Q: The target is a glyoxalase-like domain-containing protein from a Flavobacteriales bacterium.

Target sequence: MRTGWYLLLASLLFTYATAAQHTTLRFDHLVFFVADSSLEQALTQQLFHPAEKLATPHPGQGTEGQYVLFLNTSIEFLYMRDSAAARRNEERFGSRYTQRWEPGANPIAFGLIAEPFDTTLAGFHTYHGPDQPEGERYLMAAGNTDPTQPLLYASMPHRAHKTLSSMEEVERADPAIREDLRHYLSHPSGIRRLTGLVLTVPDSTMGAGNVALLQDLEGVEVRKGDGHALTLEFDGAAQGREFRWNEGPELLIRY

Starting minibinder: MKVTFKEFAKWLDEKYPDLKEVREQAKRYAKIDVEIDDDNIQYLPGFTRGYAFAFLDEKLKEK

The predicted pose of the binder on its target:
Amino acid sequence: MRTGWYLLLASLLFTYATAAQHTTLRFDHLVFFVADSSLEQALTQQLFHPAEKLATPHPGQGTEGQYVLFLNTSIEFLYMRDSAAARRNEERFGSRYTQRWEPGANPIAFGLIAEPFDTTLAGFHTYHGPDQPEGERYLMAAGNTDPTQPLLYASMPHRAHKTLSSMEEVERADPAIREDLRHYLSHPSGIRRLTGLVLTVPDSTMGAGNVALLQDLEGVEVRKGDGHALTLEFDGAAQGREFRWNEGPELLIRY
Amino acid sequence: MKVTFKEFAKWLDEKYPDLKEVREQAKRYAKIDVEIDDDNIQYLPGFTRGYAFAFLDEKLKEK
């Protein structure tokens, strides 16, 4: 283990070892910036149970999240609720999320985990929003200023989705949450686990900006195509079924 | 030291009275007399979970 070896060398080479170490970014969850509830309704009517008690107003950001959970990840549908608050937050902190509901913007964000969490990570800046406690930070990718590319942000490691290996592990969950967790994870489609994630982008964006970061991300495949699209595979596509959505984001779900 | 969602909700009411939405989310879980642990903390919504980590850190420092 390379990290453990650095600790053994700490006092003599710690400064150089720290400079030589790099943060690992990994996929954690998806966010869709949605103008209305139509995508969420289509998905929850056909495929998923919503995690309705997890619905999260972000009043300082002017937004609200609605969630769907899986064994190993989640999807957030992010709504604009107070555009004045969102613009004030963006002017103060430079977050660049308010343009994501505008025509022509890419409505997809990738929530990542940065391990270790390093506020000096090149290509990112630290974000602390009005709805967060003092010790919480996100890293926001510099490429987020290009609204045609997906938005990228990374959370501290303790925020990582707690992956369950199976529904049997739900029965070992705390009794206080077990019934809710069972409900949220028992989707009417039978879907359990995300097993593939493919982002299709125009050839002109390959190797640049936020797309370049996604090309290096474990668990995300980037392909060139005629436009922007997201393909999700669940459970190895074992049911041989699909769902298509063609009205921002362009979405294909295979399950 | 073991702390509960009821204690967390009380802490939020005292320390962060202006965070109405975060406090309301915590109160949903405070109806259950349950200790916060690594498994159940992840099912608090978004920023409320961040405040739960801050609460736990504060309680650990009191030892």

All structures and binding effects here are computed by a model, not measured.

What's the verdict on Q25L+A54H? In helix 2, binder Gln25 hydrogen-bonds to the target's Ala55 backbone; in helix 4, Ala54 grazes target Pro133.

A: Unfavourable, with weaker predicted binding. The model finds no convincing placement. Leucine cannot make that hydrogen bond and histidine may crowd Pro133, but their effects can't be separated.

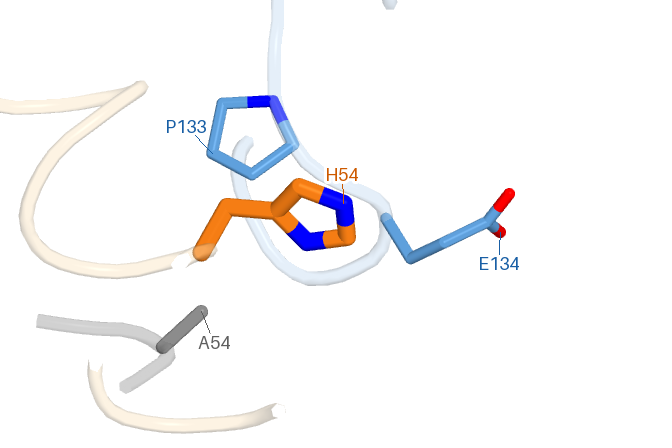
A54H near target Pro133 and Glu134, with the old side chain gray, the new one orange and target residues blue. These views use one predicted model apiece and draw its polar contacts as dashes; the text counts only contacts that most of the models share.

Q: Summarise the consequence of I32F+F47Y+Y51A. Binder Ile32 rests on target Ala176, Phe47 lies against a patch including His58 and Gln61, and Tyr51 meets Pro133 and hydrogen-bonds to the Gln132 backbone.

A: Reduced binding is predicted, again without a reliable pose. Removing the ring at 51 may cost packing, though either other substitution could contribute.

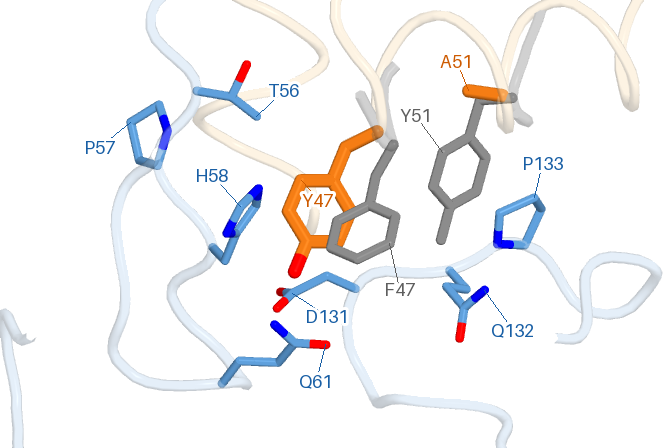
F47Y and Y51A overlaid on the template's pose, near target His58, Gln61, Gln132 and Pro133.

Q: Is the N40D variant predicted to bind more weakly or more strongly than the template, the best design so far? Binder Asn40, in helix 3, hydrogen-bonds to target Asp174 and touches Ile177.

A: More weakly, the model predicts, with no dependable pose. Aspartate replaces a hydrogen-bond donor with a negative charge, which probably repels Asp174.

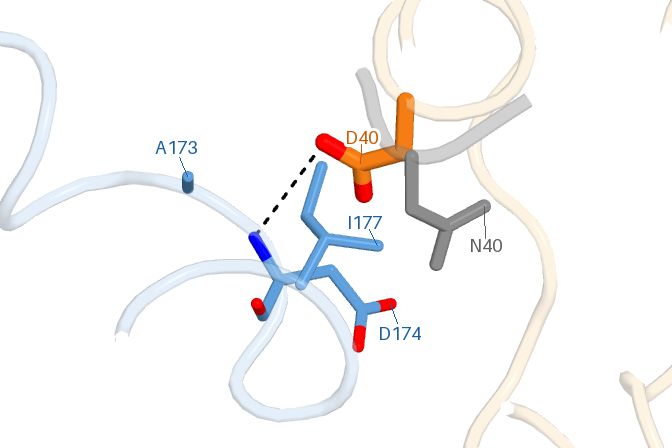
N40D beside target Ala173, Asp174 and Ile177.

Q: Would E21T+D39S+G50Q be a gain or a loss? Binder Glu21 touches target Pro57, Asp39 forms a salt bridge with Lys162, and Gly50 skims Pro133, Glu136 and Arg159.

A: Neither, by prediction, so the template stays. Binder Gln50 adds hydrogen bonds to target Gln132 and Tyr138, and Thr21 still meets Pro57. However, the salt bridge goes, as does binder Gly46's backbone bond to target Arg159. These changes may cancel.

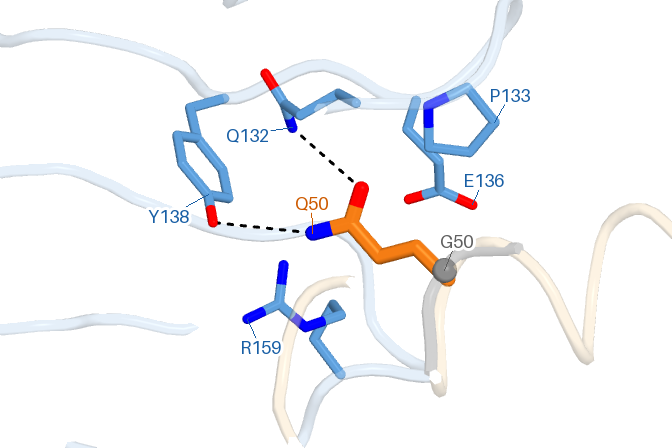
G50Q among target Gln132, Pro133, Glu136, Tyr138 and Arg159.

Q: What's the verdict on E21G+I32M+F53L? These binder positions lie against target Pro57, Ala176 and His158, respectively.

A: Neutral: predicted binding is about the same, and the template stands. The pose shifts and Gly21 hardly reaches Pro57, but Met32 and Leu53 keep their partners, suggesting those spots accept other hydrophobic side chains.

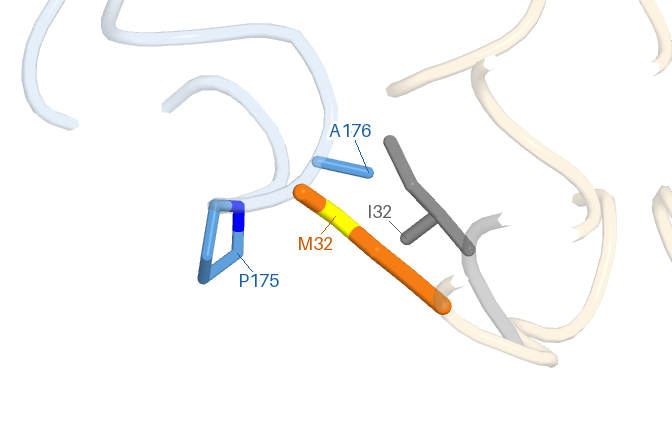
I32M next to target Pro175 and Ala176.

Q: Summarise the effect of L19Q. Binder Leu19 sits in a loop and makes no lasting target contact.

A: Enhanced binding is predicted, making this the template. Gln19 hydrogen-bonds to the target's Pro130 backbone, which leucine's side chain cannot do. That apparently outweighs losing binder Gln25's bond to target Ala55.

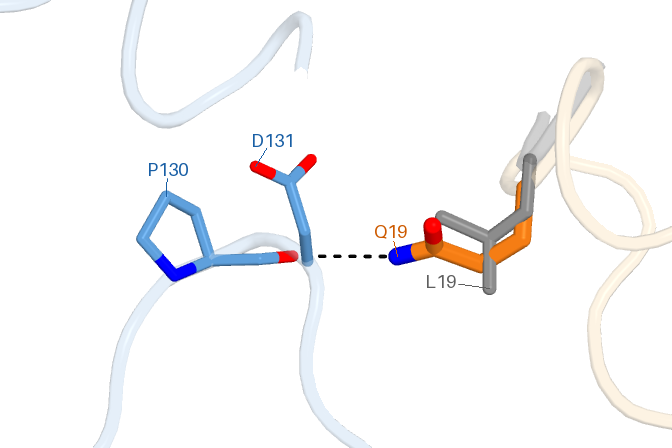
L19Q near target Pro130 and Asp131.

Q: Would predicted binding be weaker or stronger with P45F+G46P+Y51F? Binder Pro45, just before helix 4, touches target Leu54. Gly46's backbone bonds to Arg159, while Tyr51 meets Pro133 and hydrogen-bonds to the Asp131 and Gln132 backbones.

A: Stronger, in the prediction, and all three carry forward. The pose shifts, with binder Phe45 covering target Leu54, Tyr67 and Leu69. Pro46 keeps the backbone bond and reaches His161, while Phe51 retains Pro133 without the hydroxyl's bonds. Filling a hydrophobic patch and stiffening the helix start could both help, but neither is isolated.

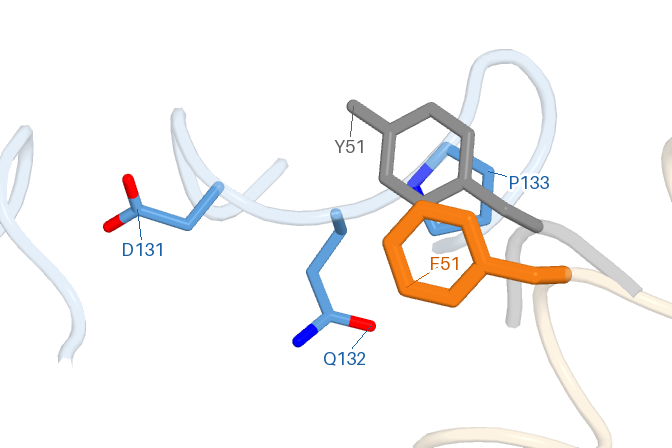
Y51F beside target Asp131, Gln132 and Pro133.

Q: Is R28K+Y43F a gain or a loss? Binder Arg28 now salt-bridges target Asp180 and hydrogen-bonds to Tyr184. Binder Tyr43 lies against Lys162, Leu164, Ile177 and Leu181 and hydrogen-bonds to Glu169.

A: A large predicted loss. Lys28 holds no stable contact, and Phe43 keeps the packing but cannot bond to Glu169. Binder Gln25 and Tyr29 also lose contacts with target Asp180. Lysine may lack the reach and geometry of arginine, though the missing hydroxyl could matter too.

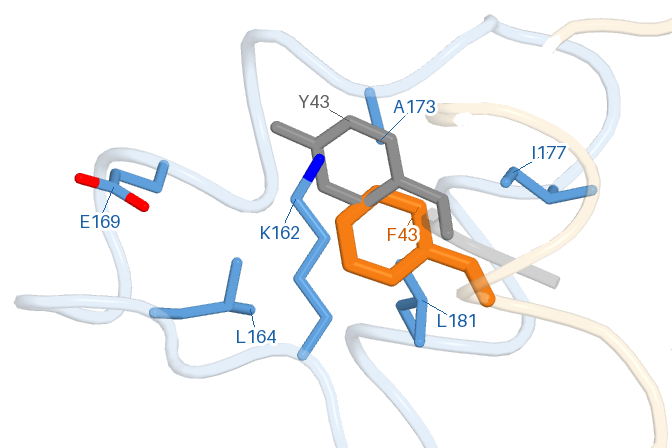
Y43F among target Lys162, Leu164, Glu169, Ile177 and Leu181.

Q: What's the verdict on E21A+I32K? In helix 2, binder Glu21 now touches target Ala55, and Ile32 meets Asp174 and Ala176.

A: Favourable: predicted binding improves, and both join the template. Ala21 settles against target Thr56, while Lys32 has no persistent partner. The contacts don't clearly explain the gain, although extra positive charge might suit nearby target aspartates. Binder Tyr43 loses its Glu169 bond here too, hinting that R28K drove the previous loss.

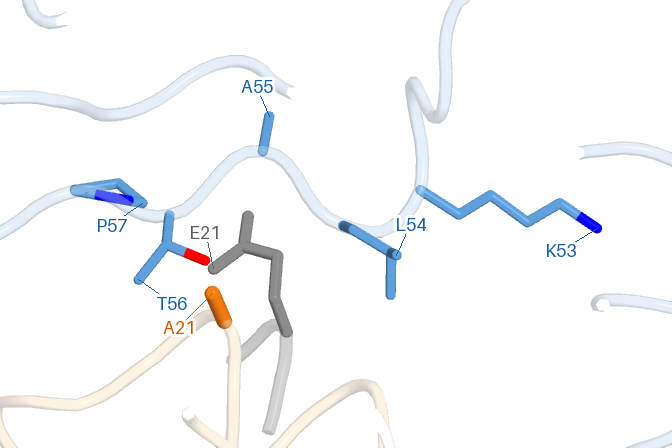
E21A beside the target stretch from Lys53 to Pro57.

Q: Summarise what L60E does. Binder Leu60, late in helix 4, has no regular contact with the target.

A: Predicted binding is essentially unaltered, and the template is kept. Glu60 also stays clear of the target, which probably explains it.

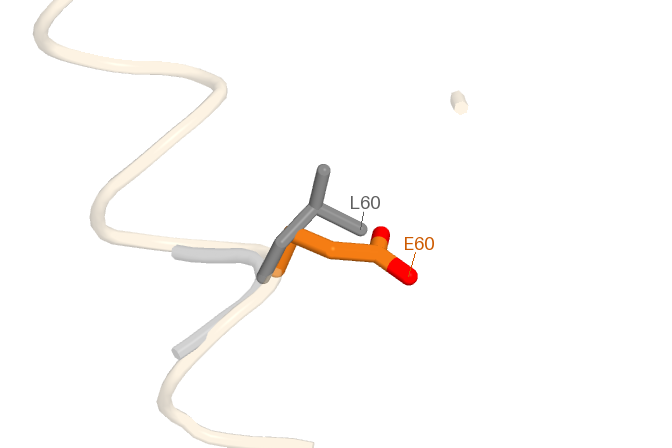
L60E, with no target residue close enough to draw.

Q: Is G50V+F51L expected to bind more weakly or more strongly than the template? Binder Gly50 brushes target Pro133, Glu136, His158 and Arg159, and Phe51 rests on Pro133.

A: More weakly, according to the prediction. Both new residues touch Pro133, but binder Tyr16 loses it, Phe45 leaves target Tyr67, and Pro46 loses its bond to Arg159. Branched valine may displace the helix, or leucine may cover proline less well than a flat ring.

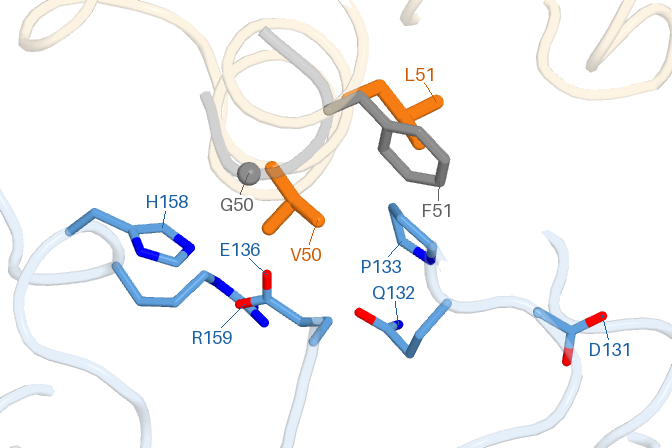
G50V and F51L near target Pro133, Glu136, His158 and Arg159.

Q: Would F45V+R49Y+G50S be a gain or a loss? Binder Phe45 covers target Leu54, Tyr67 and Leu69, Arg49 hydrogen-bonds to the His158 and Ala160 backbones, and Gly50 lightly touches the Arg159 area.

A: A large loss, as modelled. Val45 no longer reaches Leu69, and Tyr49 touches His158 and Arg159 without arginine's backbone bonds. Ser50 hydrogen-bonds to Glu136 and Arg159, apparently too little to compensate.

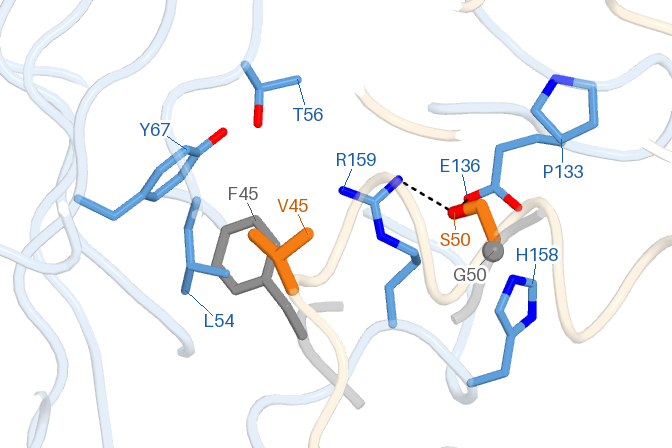
G50S and F45V with target Leu54, Tyr67, Glu136 and Arg159.

Q: What's the verdict on Y29F+P46G+F51E? Binder Tyr29 lies against target Ala176 and Ile177 and hydrogen-bonds to Asp180. Pro46's backbone bonds to Arg159, and Phe51 covers Pro133.

A: Strongly unfavourable: predicted binding is far weaker, with no trustworthy pose. The variant removes a hydroxyl, loosens the helix start and swaps a ring for a charge near the target's acidic loop. Any of these could contribute.

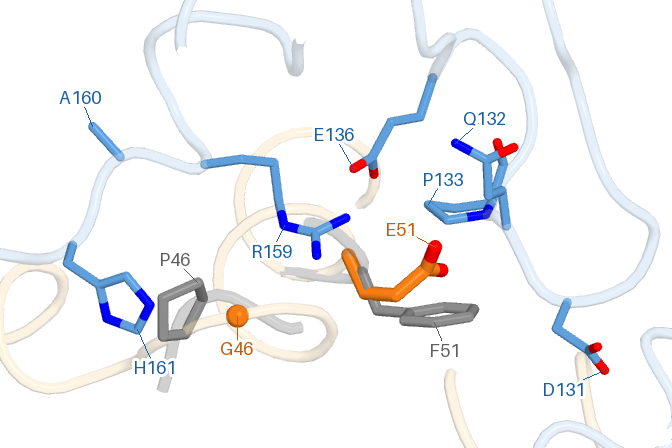
P46G and F51E overlaid on the template's pose, near target Asp131, Pro133 and Arg159.

Q: Summarise the consequence of F45P+P46G+G50E. Binder Phe45 spans the target's Leu54 patch, Pro46 bonds to Arg159, and Gly50 sits loosely near Glu136 and Arg159.

A: Greatly reduced binding is predicted. Pro45 retains only Leu54, and Gly46 loses the backbone bond. Glu50 salt-bridges Arg159 and hydrogen-bonds to Gln132 and Tyr138, but approaches the like-charged Glu136. The pose shifts, and binder Arg28 and Tyr29 lose their bonds to target Asp180. The new polar contacts seemingly cannot replace the lost anchors.

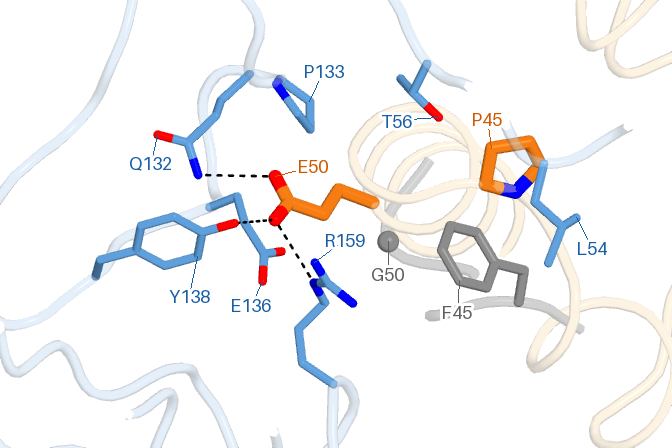
G50E and F45P with target Leu54, Gln132, Glu136, Tyr138 and Arg159.

Q: Would predicted binding be weaker or stronger with A21N+Q42D+P46Y? Binder Ala21 touches target Thr56, Gln42 lies against Lys162, and Pro46 makes its backbone bond to Arg159.

A: Much weaker, the model predicts. Asn21 meets Pro57 instead, and Asp42 touches Lys162 without forming a salt bridge. Tyr46 keeps the backbone bond, reaches target His29 and hydrogen-bonds to Glu76. These contacts don't explain the drop; losing proline's rigidity is one possibility.

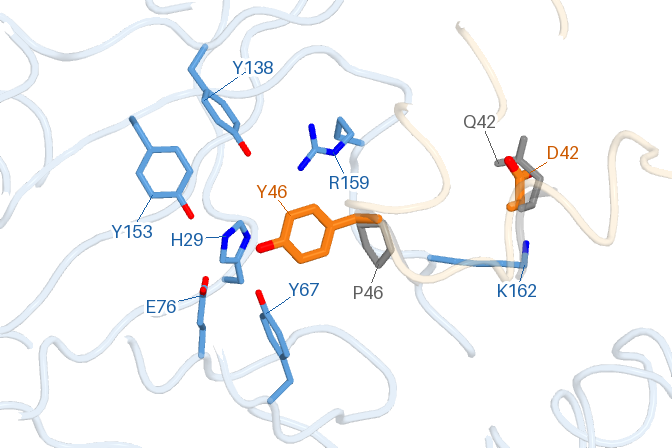
P46Y and Q42D with target His29, Glu76, Arg159 and Lys162.

Q: Which design comes out best overall?

A: The one carrying L19Q+E21A+I32K+P45F+G46P+Y51F. It is predicted to bind far better than the start, with a confidently modelled interface.

Final sequence: MKVTFKEFAKWLDEKYPDQKAVREQAKRYAKKDVEIDDDNIQYLFPFTRGFAFAFLDEKLKEK

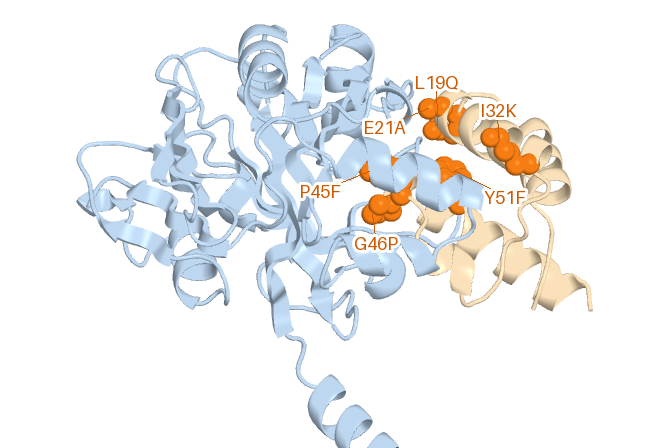
The final complex, with the target pale blue, the binder pale orange and side chains that differ from the start as orange spheres.

Q: What does this target want from a binder?

A: The predictions favour aromatic rings on its hydrophobic patches: binder Phe45 on target Leu54, Tyr67 and Leu69, Tyr43 on Leu164, Ile177 and Leu181, and Phe51 on Pro133. Binder Phe47 adds packing on target Thr56 and His58.

Around these, they favour hydrogen-bond donors: binder Arg28 and Tyr29 for target Asp180, Arg49 for the His158 and Ala160 backbones, and Gln19 for the loop around Asp131. Proline at binder position 46, alanine at 21 and lysine at 32 belong to the best combination. Position 50 can stay glycine, as extra contacts there never accompany a predicted gain.

They argue against an acid at binder position 40, near target Asp174, and against smaller side chains at 45 or 51 or replacing Arg28, Arg49 or Pro46. Only L19Q and N40D shift the prediction as single substitutions, so the other preferences are inferred from combinations.